Target, an SH3b domain-containing protein from Rhodospirillales bacterium TMPK1 (possibly a single domain of it): MRVSFRLFLPFFAMFVAGAAMAADDAKNAARFQVLRSDKVNVRAGPATSYPIDWVFTRKGLPVEVVASFDTWRKIRDIEGTEGWVHQGMLAGRRSVIVQGKQPSPLRAEAKFGAPPVATLEPGVIGRLVRCDPTWCEVRVDSYRGWMTHEELWGVMPGEIVQ

Starting nanobody (VHH): QVQLVESGGGLVRTGGSLRLSCAASGSISGEFFFKWYRQAPGLQREWIATIEDDEPNEYASSVEGRFTGSRENEETVYLYLNNLEPEDTAVYYCEVFDSDSLKPYWGQGTQVTVSS

Predicted starting complex, target first:
């Protein structure tokens, strides 16, 4: 005698509850976002009742979202400093910071040895246009070119960004 | 308390264009951040645009290339709707987020109806 139990798929019951809640939380899963204002209060906790520990003054600065609570996001900057900001002070566009100890080439082509269209100092902020697993296209002012993931902060190693 | 006045909706034929506007007023203590949403009959409210000042705007894929936002000043934004299709029929809403109060505010919406 054989028993058929393939029809008892318990994950089918999970669809209703999970689907309704996941739609709004998709934005909360974004790893990197940018500061939307030249004045972003960073707090010790996820509410206005928590004290402001410092204030960011650079619109477009990339930050890493490392935790969420309600409408609040715990962010980390390039120096590893963490604190809480309201999600309304963040935007979903992407930017990067040139990192390292020495200037890095913004290359004319996505390959090693390509001539630079500009040389970028550490700390320069660029707009992230796209990435494949090796190369990111970056815009800085009127310049446009390619850099590796390791030359940038604000993108994960090997991250594909469309 | 922030107050919003949305306008510019109406009846237009397929392929037509409209300009929506959103003007915010009231006690301002911070920056105003603007978004556009729409709600078609029987559907959930859909984000369609985030309006920036000196940065590129963001658009939903369903409207990118056809809709263009602009900011006139700190309290007023526009949404230019081009190449309208019947599927664009909806009530269009402006959201204003006040950076100091950390509160979103919504307008009453403006109806856009696209006839075939």
């Amino acid at each position: 005698m054989r028993v058929s139990f393939r029809l008892f798929l318990p994950f089918f019951a999970m669809f209703v509850a999970g689907a309704a809640m996941a739609a709004d939380d998709a934005k909360n899963a974004a790893r990197f976002q940018v500061l939307r204002s030249d004045k972003v209060n960073v707090r010790a906790g996820p509410a206005t009742s928590y004290p402001i520990d410092w204030v960011f003054t650079r619109k477009g600065l990339p930050v890493e979202v490392v935790a969420s609570f309600d409408t609040w996001r715990k962010i980390r900057d390039i120096e590893g400093t963490e604190g809480w900001v309201h999600q309304g002070m963040l935007a979903g566009r992407r930017s990067v910071i040139v990192q390292g100890k020495q200037p890095s080439p913004l290359r004319a082509e996505a390959k090693f040895g390509a001539p630079p269209v500009a040389t970028l100092e550490p700390g320069v902020i660029g707009r992230l246009v796209r990435c494949d697993p090796t190369w990111c296209e970056v815009r800085v002012d009127s310049y446009r070119g390619w850099m590796t993931h390791e030359e940038l902060w604000g993108v994960m190693p090997g991250e594909i960004v469309q | 308390q922030v107050q919003l006045v949305e306008s510019g909706g109406g009846l237009v034929r397929t392929g037509g264009s409209l300009r929506l506007s959103c003007a915010a007023s009231g006690s301002i203590s911070g920056e105003f951040f603007f978004k556009w949403y729409r709600q078609a009959p029987g559907l959930q409210r859909e984000w369609i645009a985030t309006i920036e000042d000196d940065e590129p705007n963001e658009y939903a894929s369903s409207v990118e290339g056809r809709f263009t936002g602009s900011r006139e000043n700190e309290e007023t934004v526009y949404l230019y709707l081009n190449n309208l299709e019947p599927e664009d029929t909806a009530v269009y809403y402006c959201e204003v987020f006040d950076s100091d109060s950390l509160k979103p505010y919504w307008g009453q919406g403006t109806q856009v109806t696209v006839s075939s």

The site combines basic target residues (R36, K39, K59, R93, R127, R139) with a patch formed by W72, H86, G88 and M89. At the start, the binder's CDR1 lies against R36, S37 and M89, its acidic CDR2 faces K59, R93 and R127, and CDR3 covers the patch. Numbering is sequential along each chain, with no antibody scheme. Nothing here is measured in a lab: the structures are computed, and each effect is judged from how a prediction model scores the interface.

Step 1, E31V + E52D + L102P, is far inferior to the start by the score. The model cannot place the variant reliably, so only the old contacts offer clues. In the binder, E31 of CDR1 hydrogen-bonds to target S37, E52 of CDR2 forms a salt bridge with R93, and L102 of CDR3 rests on W72, H86 and M89. Valine cannot make that hydrogen bond, aspartate has less reach, and proline constrains the loop. Any of these could be responsible.

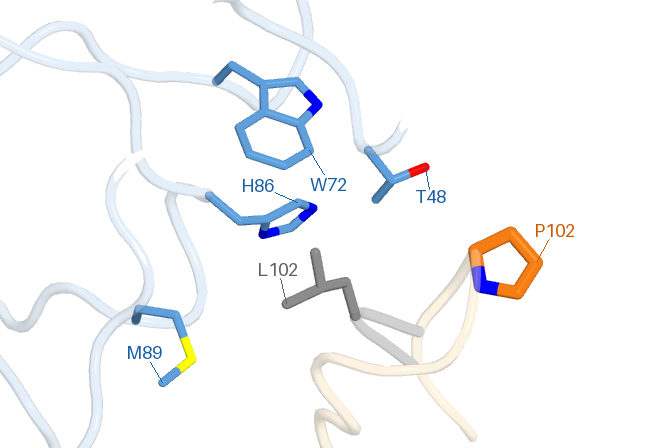
L102P laid onto the earlier pose near target T48, W72, H86 and M89, with the old side chain gray, the new one orange and target residues blue. Each close-up shows one of several predicted models, with close polar atoms joined by dashes; the discussion ignores those that don't recur across predictions.

Step 2, E31P + S99N, is predicted to be severely damaging. Again the binding position is uncertain. Proline removes the side chain that bonds to target S37, while asparagine adds polar bulk where the small S99 of CDR3 sits against M89.

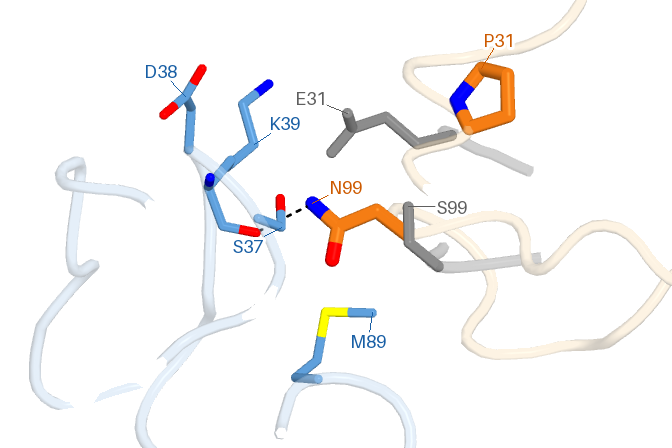
S99N and E31P with target S37, D38, K39 and M89.

Step 3, P56D + D100E + P104T, is superior by the score. In CDR2, P56 lay against target R127, whereas D56 lies against R93, plausibly a good setting for a negative charge. In CDR3, E100 just reaches K39, where D100 had no consistent partner, and position 104 stays out of contact. Binder D53 takes over the K59 salt bridge from D54, F97 replaces L102 on M89, and E55 leaves R93. No mutation can be credited alone, and all three carry forward in the best design so far.

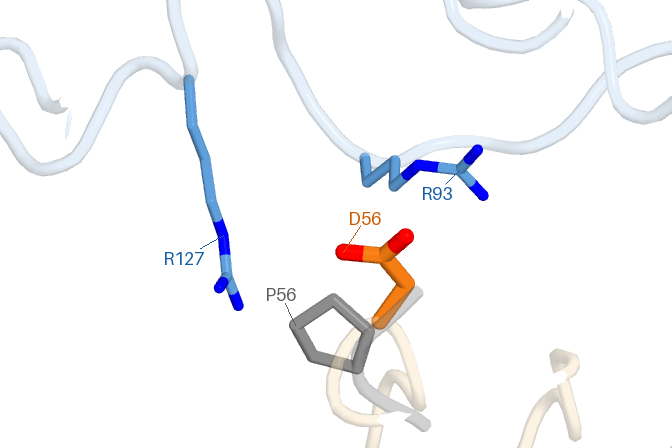
P56D with target R93 and R127.

Step 4, E31D + Y59A, makes the nanobody less likely to bind, by the model. D31 keeps the charge but loses the hydrogen bond to target S37, probably because it is shorter. Alanine also gives up the faint contact between binder Y59, in CDR2, and target K27.

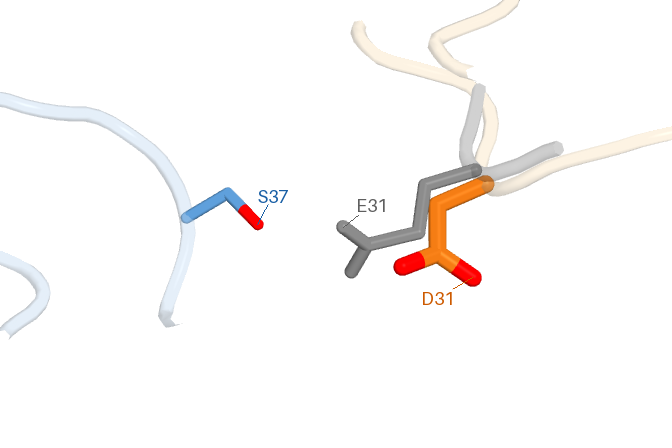
E31D with target S37.

Step 5, F34Q + T50Y + S99R, is inferior by the score. Q34 in CDR1 loses a marginal contact with target R36, while Y50 in CDR2 settles against that arginine. R99 stays on M89 and hydrogen-bonds to S37, and binder E52 and D56 gain salt bridges with K59. However, E31 loses S37 and E58 loses its hydrogen bond to the R93 backbone. These losses, or the added positive charge facing a basic site, may outweigh the gains.

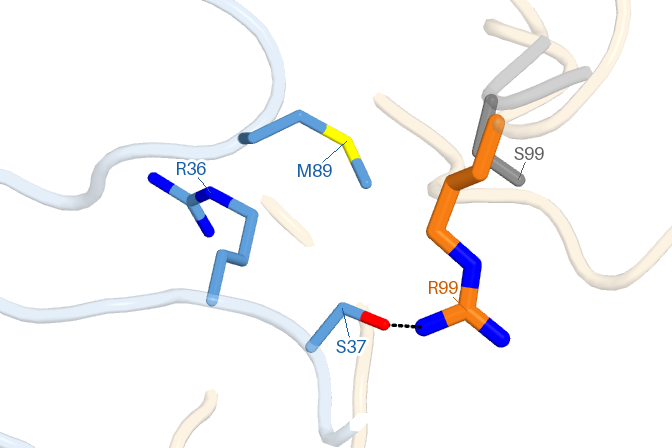
S99R with target R36, S37 and M89.

Step 6, K35P + I51F, is predicted to be damaging. Binder K35 in CDR1 forms a salt bridge with target D24 in the best design so far, and I51 in CDR2 grazes R36. Neither replacement holds a contact, and the binder shifts. Proline and a bulky ring at the bases of these loops may also disturb their support.

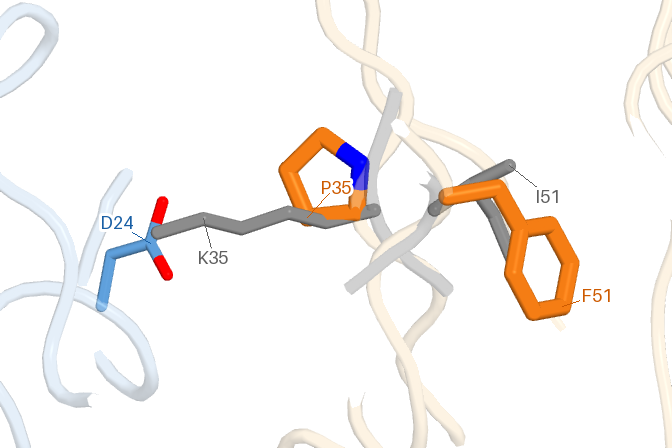
K35P and I51F with target D24, the old binder laid onto the new pose.

Step 7, Y59L + F97P, is much less likely to bind, by the model, which finds no dependable pose. Binder Y59 only brushes target K27, but F97 in CDR3 covers H86, G88 and M89. Losing that ring and restricting the backbone with proline is the likelier cause, though it is not isolated.

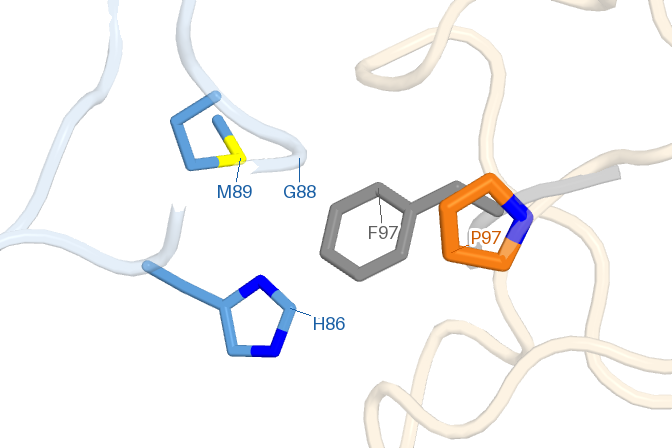
F97P laid onto the earlier pose, with target H86, G88 and M89.

Step 8, I28T + D56P + E100D, is predicted to be tolerated, with essentially no change. Position 28 in CDR1 has no lasting contact before or after. The other mutations restore starting residues: P56 leaves target R93 and skims R127, and D100 loses its light touch on K39. Binder D54 regains K59, E55 regains R93 and L102 regains M89, which may compensate. The gain in step 3 therefore cannot simply be assigned to its acidic mutations. The step 3 design stays in place.

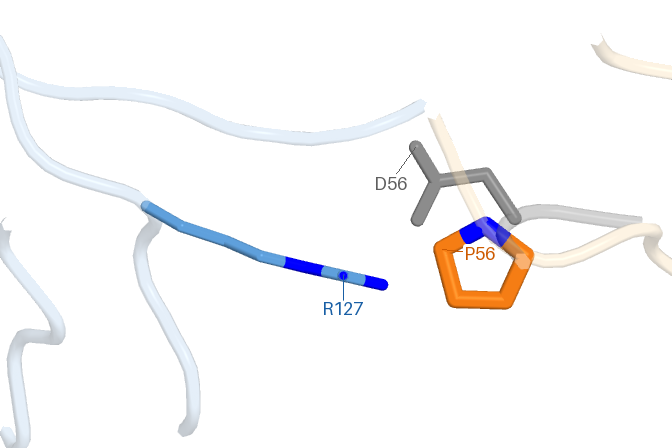
D56P with target R127, the old binder laid onto the new pose.

Step 9, F34L + D56P, is inferior by the score. L34, like F34, is only at the edge of target R36, and P56 again exchanges R93 for a faint contact with R127. The binder moves, with E55 gaining R93 and D53 losing its salt bridge to K59. Since D56P is tolerated in step 8, the cost may come from F34L or from the combination.

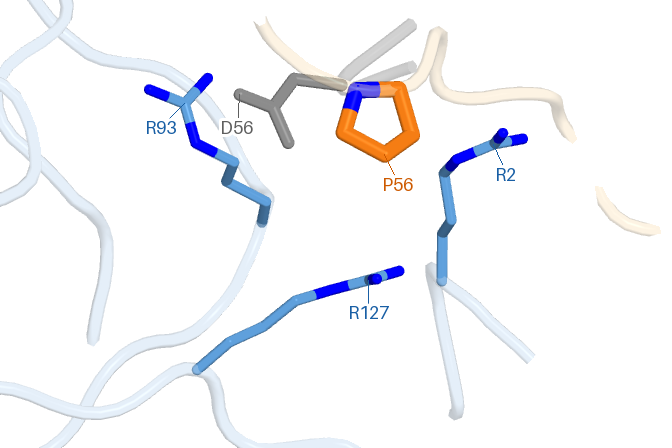
D56P with target R2, R93 and R127.

Step 10, E58N + F97L + L102G, is predicted to be highly damaging. No trustworthy pose remains. Binder E58 in CDR2 pairs with target K27, lies along G92 and R93, and bonds to the R93 backbone; asparagine is shorter and uncharged. Meanwhile, position 97 shrinks and position 102 loses the side chain covering W72 and H86. CDR2 and CDR3 probably both lose their hold.

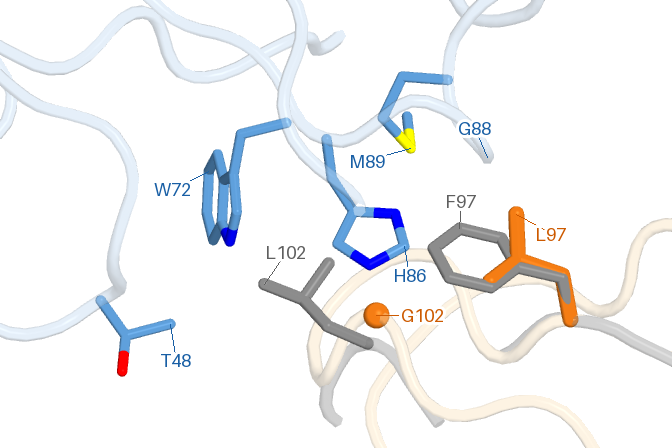
F97L and L102G laid onto the earlier pose, with target T48, W72, H86, G88 and M89.

Step 11, F33Y + F97I + S99D, is far inferior by the score, and its placement is unreliable. Tyrosine adds a hydroxyl to the CDR1 ring that rests on target R36. Isoleucine branches close to the backbone and may fit H86, G88 and M89 poorly, while aspartate brings a charge to the position beside nonpolar M89.

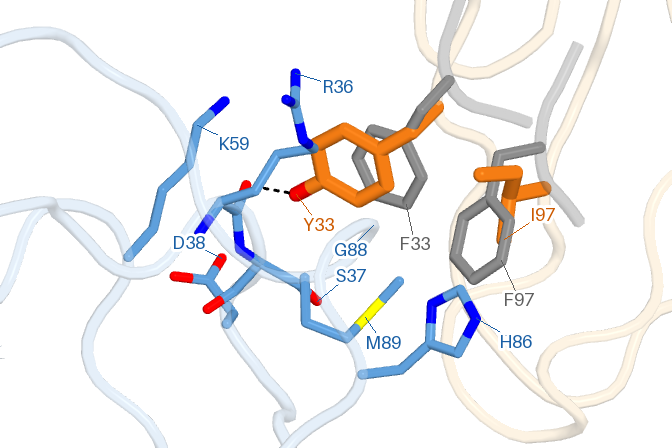
F33Y and F97I with target R36, S37, D38, K59, H86, G88 and M89.

Step 12, D53E + F97G, leaves the binder much less likely to bind, by the model. Its position on the target is unresolved. In CDR2, glutamate retains the charge with which D53 pairs with target K59. Glycine removes the whole side chain covering H86, G88 and M89, so it is the stronger suspect.

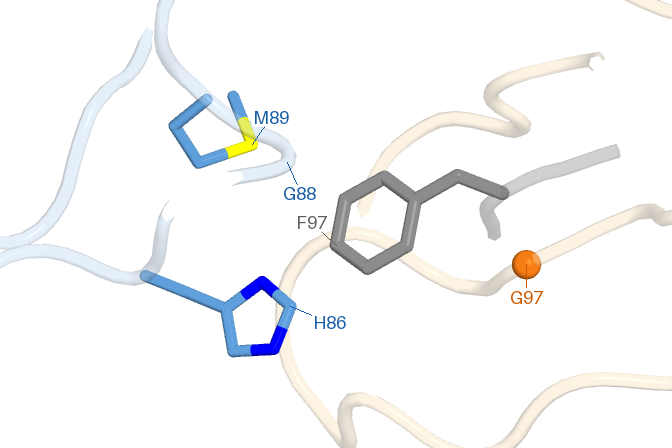
F97G with target H86, G88 and M89.

Step 13, F33Y + I51W + F97T, is predicted to do heavy damage, and yields no convincing pose. Y33 enlarges the residue against target R36, and W51 adds much bulk where isoleucine hardly reaches that arginine. The small, polar T97 is probably a poor cover for H86, G88 and M89.

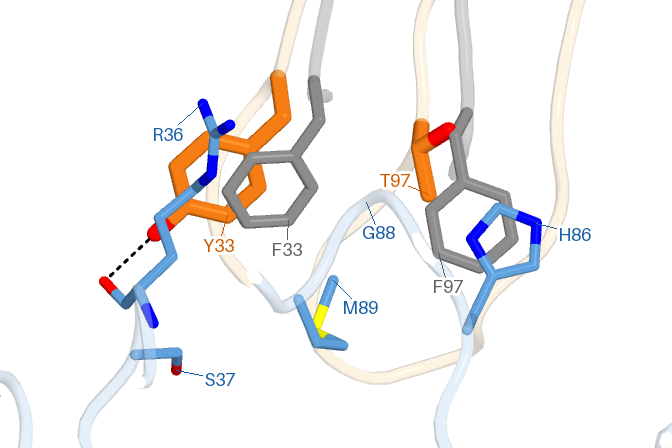
F33Y and F97T with target R36, S37, H86, G88 and M89.

Step 14, E58Q + F97T, is greatly inferior by the score. The model again cannot settle on a pose. Glutamine keeps the length of binder E58 but removes its charge next to target K27 and R93. F97T recurs from step 13, which suggests that it contributes, although neither step tests it alone.

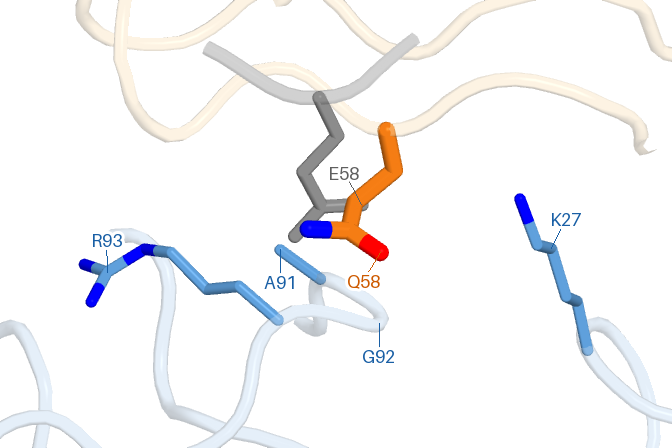
E58Q with target K27, A91, G92 and R93.

Step 15, F33D + D56E + S99Y, is far less likely to bind, by the model. Some new contacts look reasonable: D33 forms a salt bridge with target R36, Y99 lies on S37 and M89, and binder D54 pairs with K59. But E56 leaves R93 and scarcely meets R127, E58 loses its bond to the R93 backbone, and F97 comes off M89. A new charge pair apparently cannot make up for the disturbed packing.

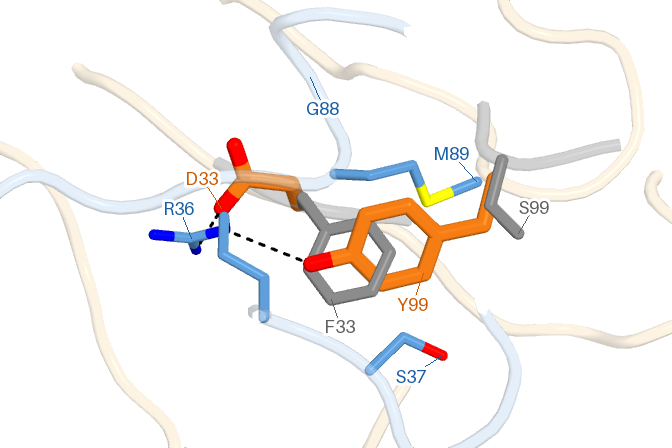
S99Y and F33D with target R36, S37, G88 and M89.

Step 16, F33Q + D53W + F97L, is predicted to be damaging. Q33 stays against target R36. W53 trades the K59 salt bridge for broad contact with R36, K59, G60 and R93, and L97 retains only G88. As the binder shifts, its E31 pairs with K59 and D54 replaces E52 on R93. The tryptophan may be pushing CDR2 out of its previous arrangement.

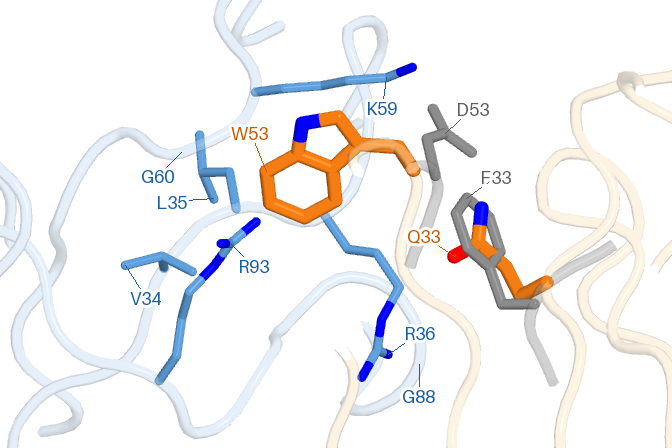
D53W and F33Q with target V34, L35, R36, K59, G60, G88 and R93.

Step 17, F33I + F97L, is predicted to be advantageous. I33 keeps target R36 and adds M89, while L97 releases M89 but holds H86 and G88. Binder E52 gains a salt bridge with K59, and E100 a hydrogen bond to N41. E58 gives up the R93 backbone bond and pairs with R36. The smaller nonpolar side chains may let the acidic residues seat better. F97L also appears in steps 10 and 16, so leucine is no guarantee and seems to depend on its companions. Both mutations carry forward in the best design so far.

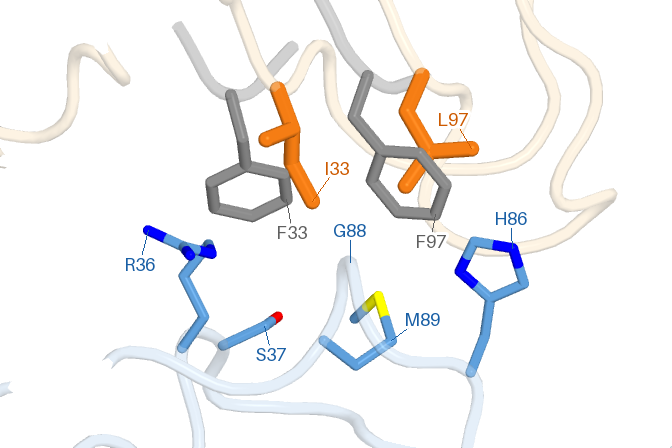
F97L and F33I with target R36, S37, H86, G88 and M89.

Step 18, E52Y + E55Q + L102Q, is far inferior by the score. Y52 lies against target R36, A91 and R93 but cannot keep the glutamate's salt bridges with R36, K59 and R93. Q55, also in CDR2, loses those with R127 and R139. Q102 keeps W72 and M89, leaves H86, and hydrogen-bonds to R43 and the N41 backbone. In the shifted pose, binder W47 meets D24, D54 pairs with R93 as D56 leaves it, and E100 bonds to N41 through backbone instead. The new contacts probably cannot replace the lost charge pairing.

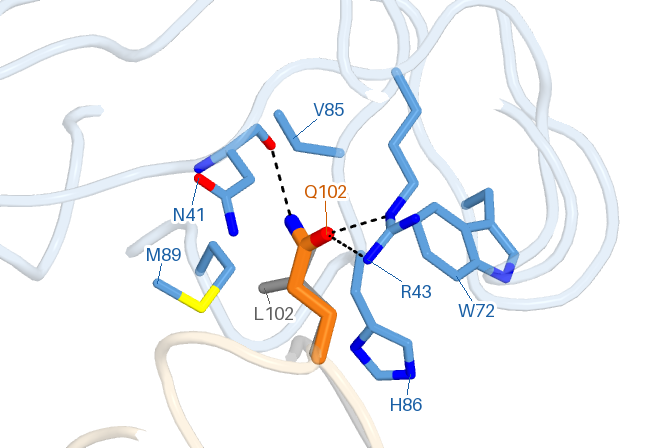
L102Q with target N41, R43, W72, V85, H86 and M89, the old binder laid onto the new pose.

The best design overall comes from step 17 and carries F33I + P56D + F97L + D100E + P104T. It is far superior to the start by the score, and the model is confident in its interface.

Final sequence: QVQLVESGGGLVRTGGSLRLSCAASGSISGEFIFKWYRQAPGLQREWIATIEDDEDNEYASSVEGRFTGSRENEETVYLYLNNLEPEDTAVYYCEVLDSESLKTYWGQGTQVTVSS

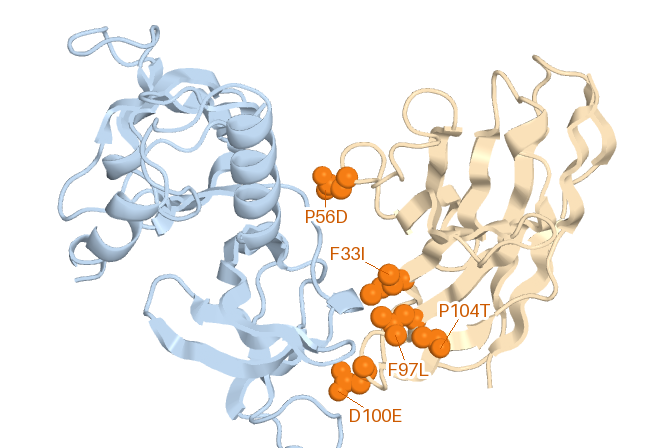
The whole final complex, with the target pale blue, the binder pale orange and the side chains that differ from the start as orange spheres.

For this target, the predictions favor an acidic CDR2 facing the basic residues. Binder E52 pairs with target R36, K59 and R93, D53 with K59, E55 with R127 and R139, and D56 with R93 and R127. E58 pairs with R36, rests on A91 and bonds to the G92 backbone. In CDR3, E100 reaches K39 and N41, although positions 56 and 100 can revert in the combination of step 8.

Beside these charges, the predictions favor medium-sized nonpolar side chains: I33 on target R36 and M89, L97 on H86 and G88, and L102 on W72, H86 and M89, with a small S99 against M89. They disfavor variants that neutralize 52, 53, 55 or 58, put polar residues at 33, enlarge 99, or place proline, glycine or small polar residues on the patch covered by 97 and 102. Every step combines mutations, so these preferences are inferences, and added contacts alone do not ensure better predicted binding.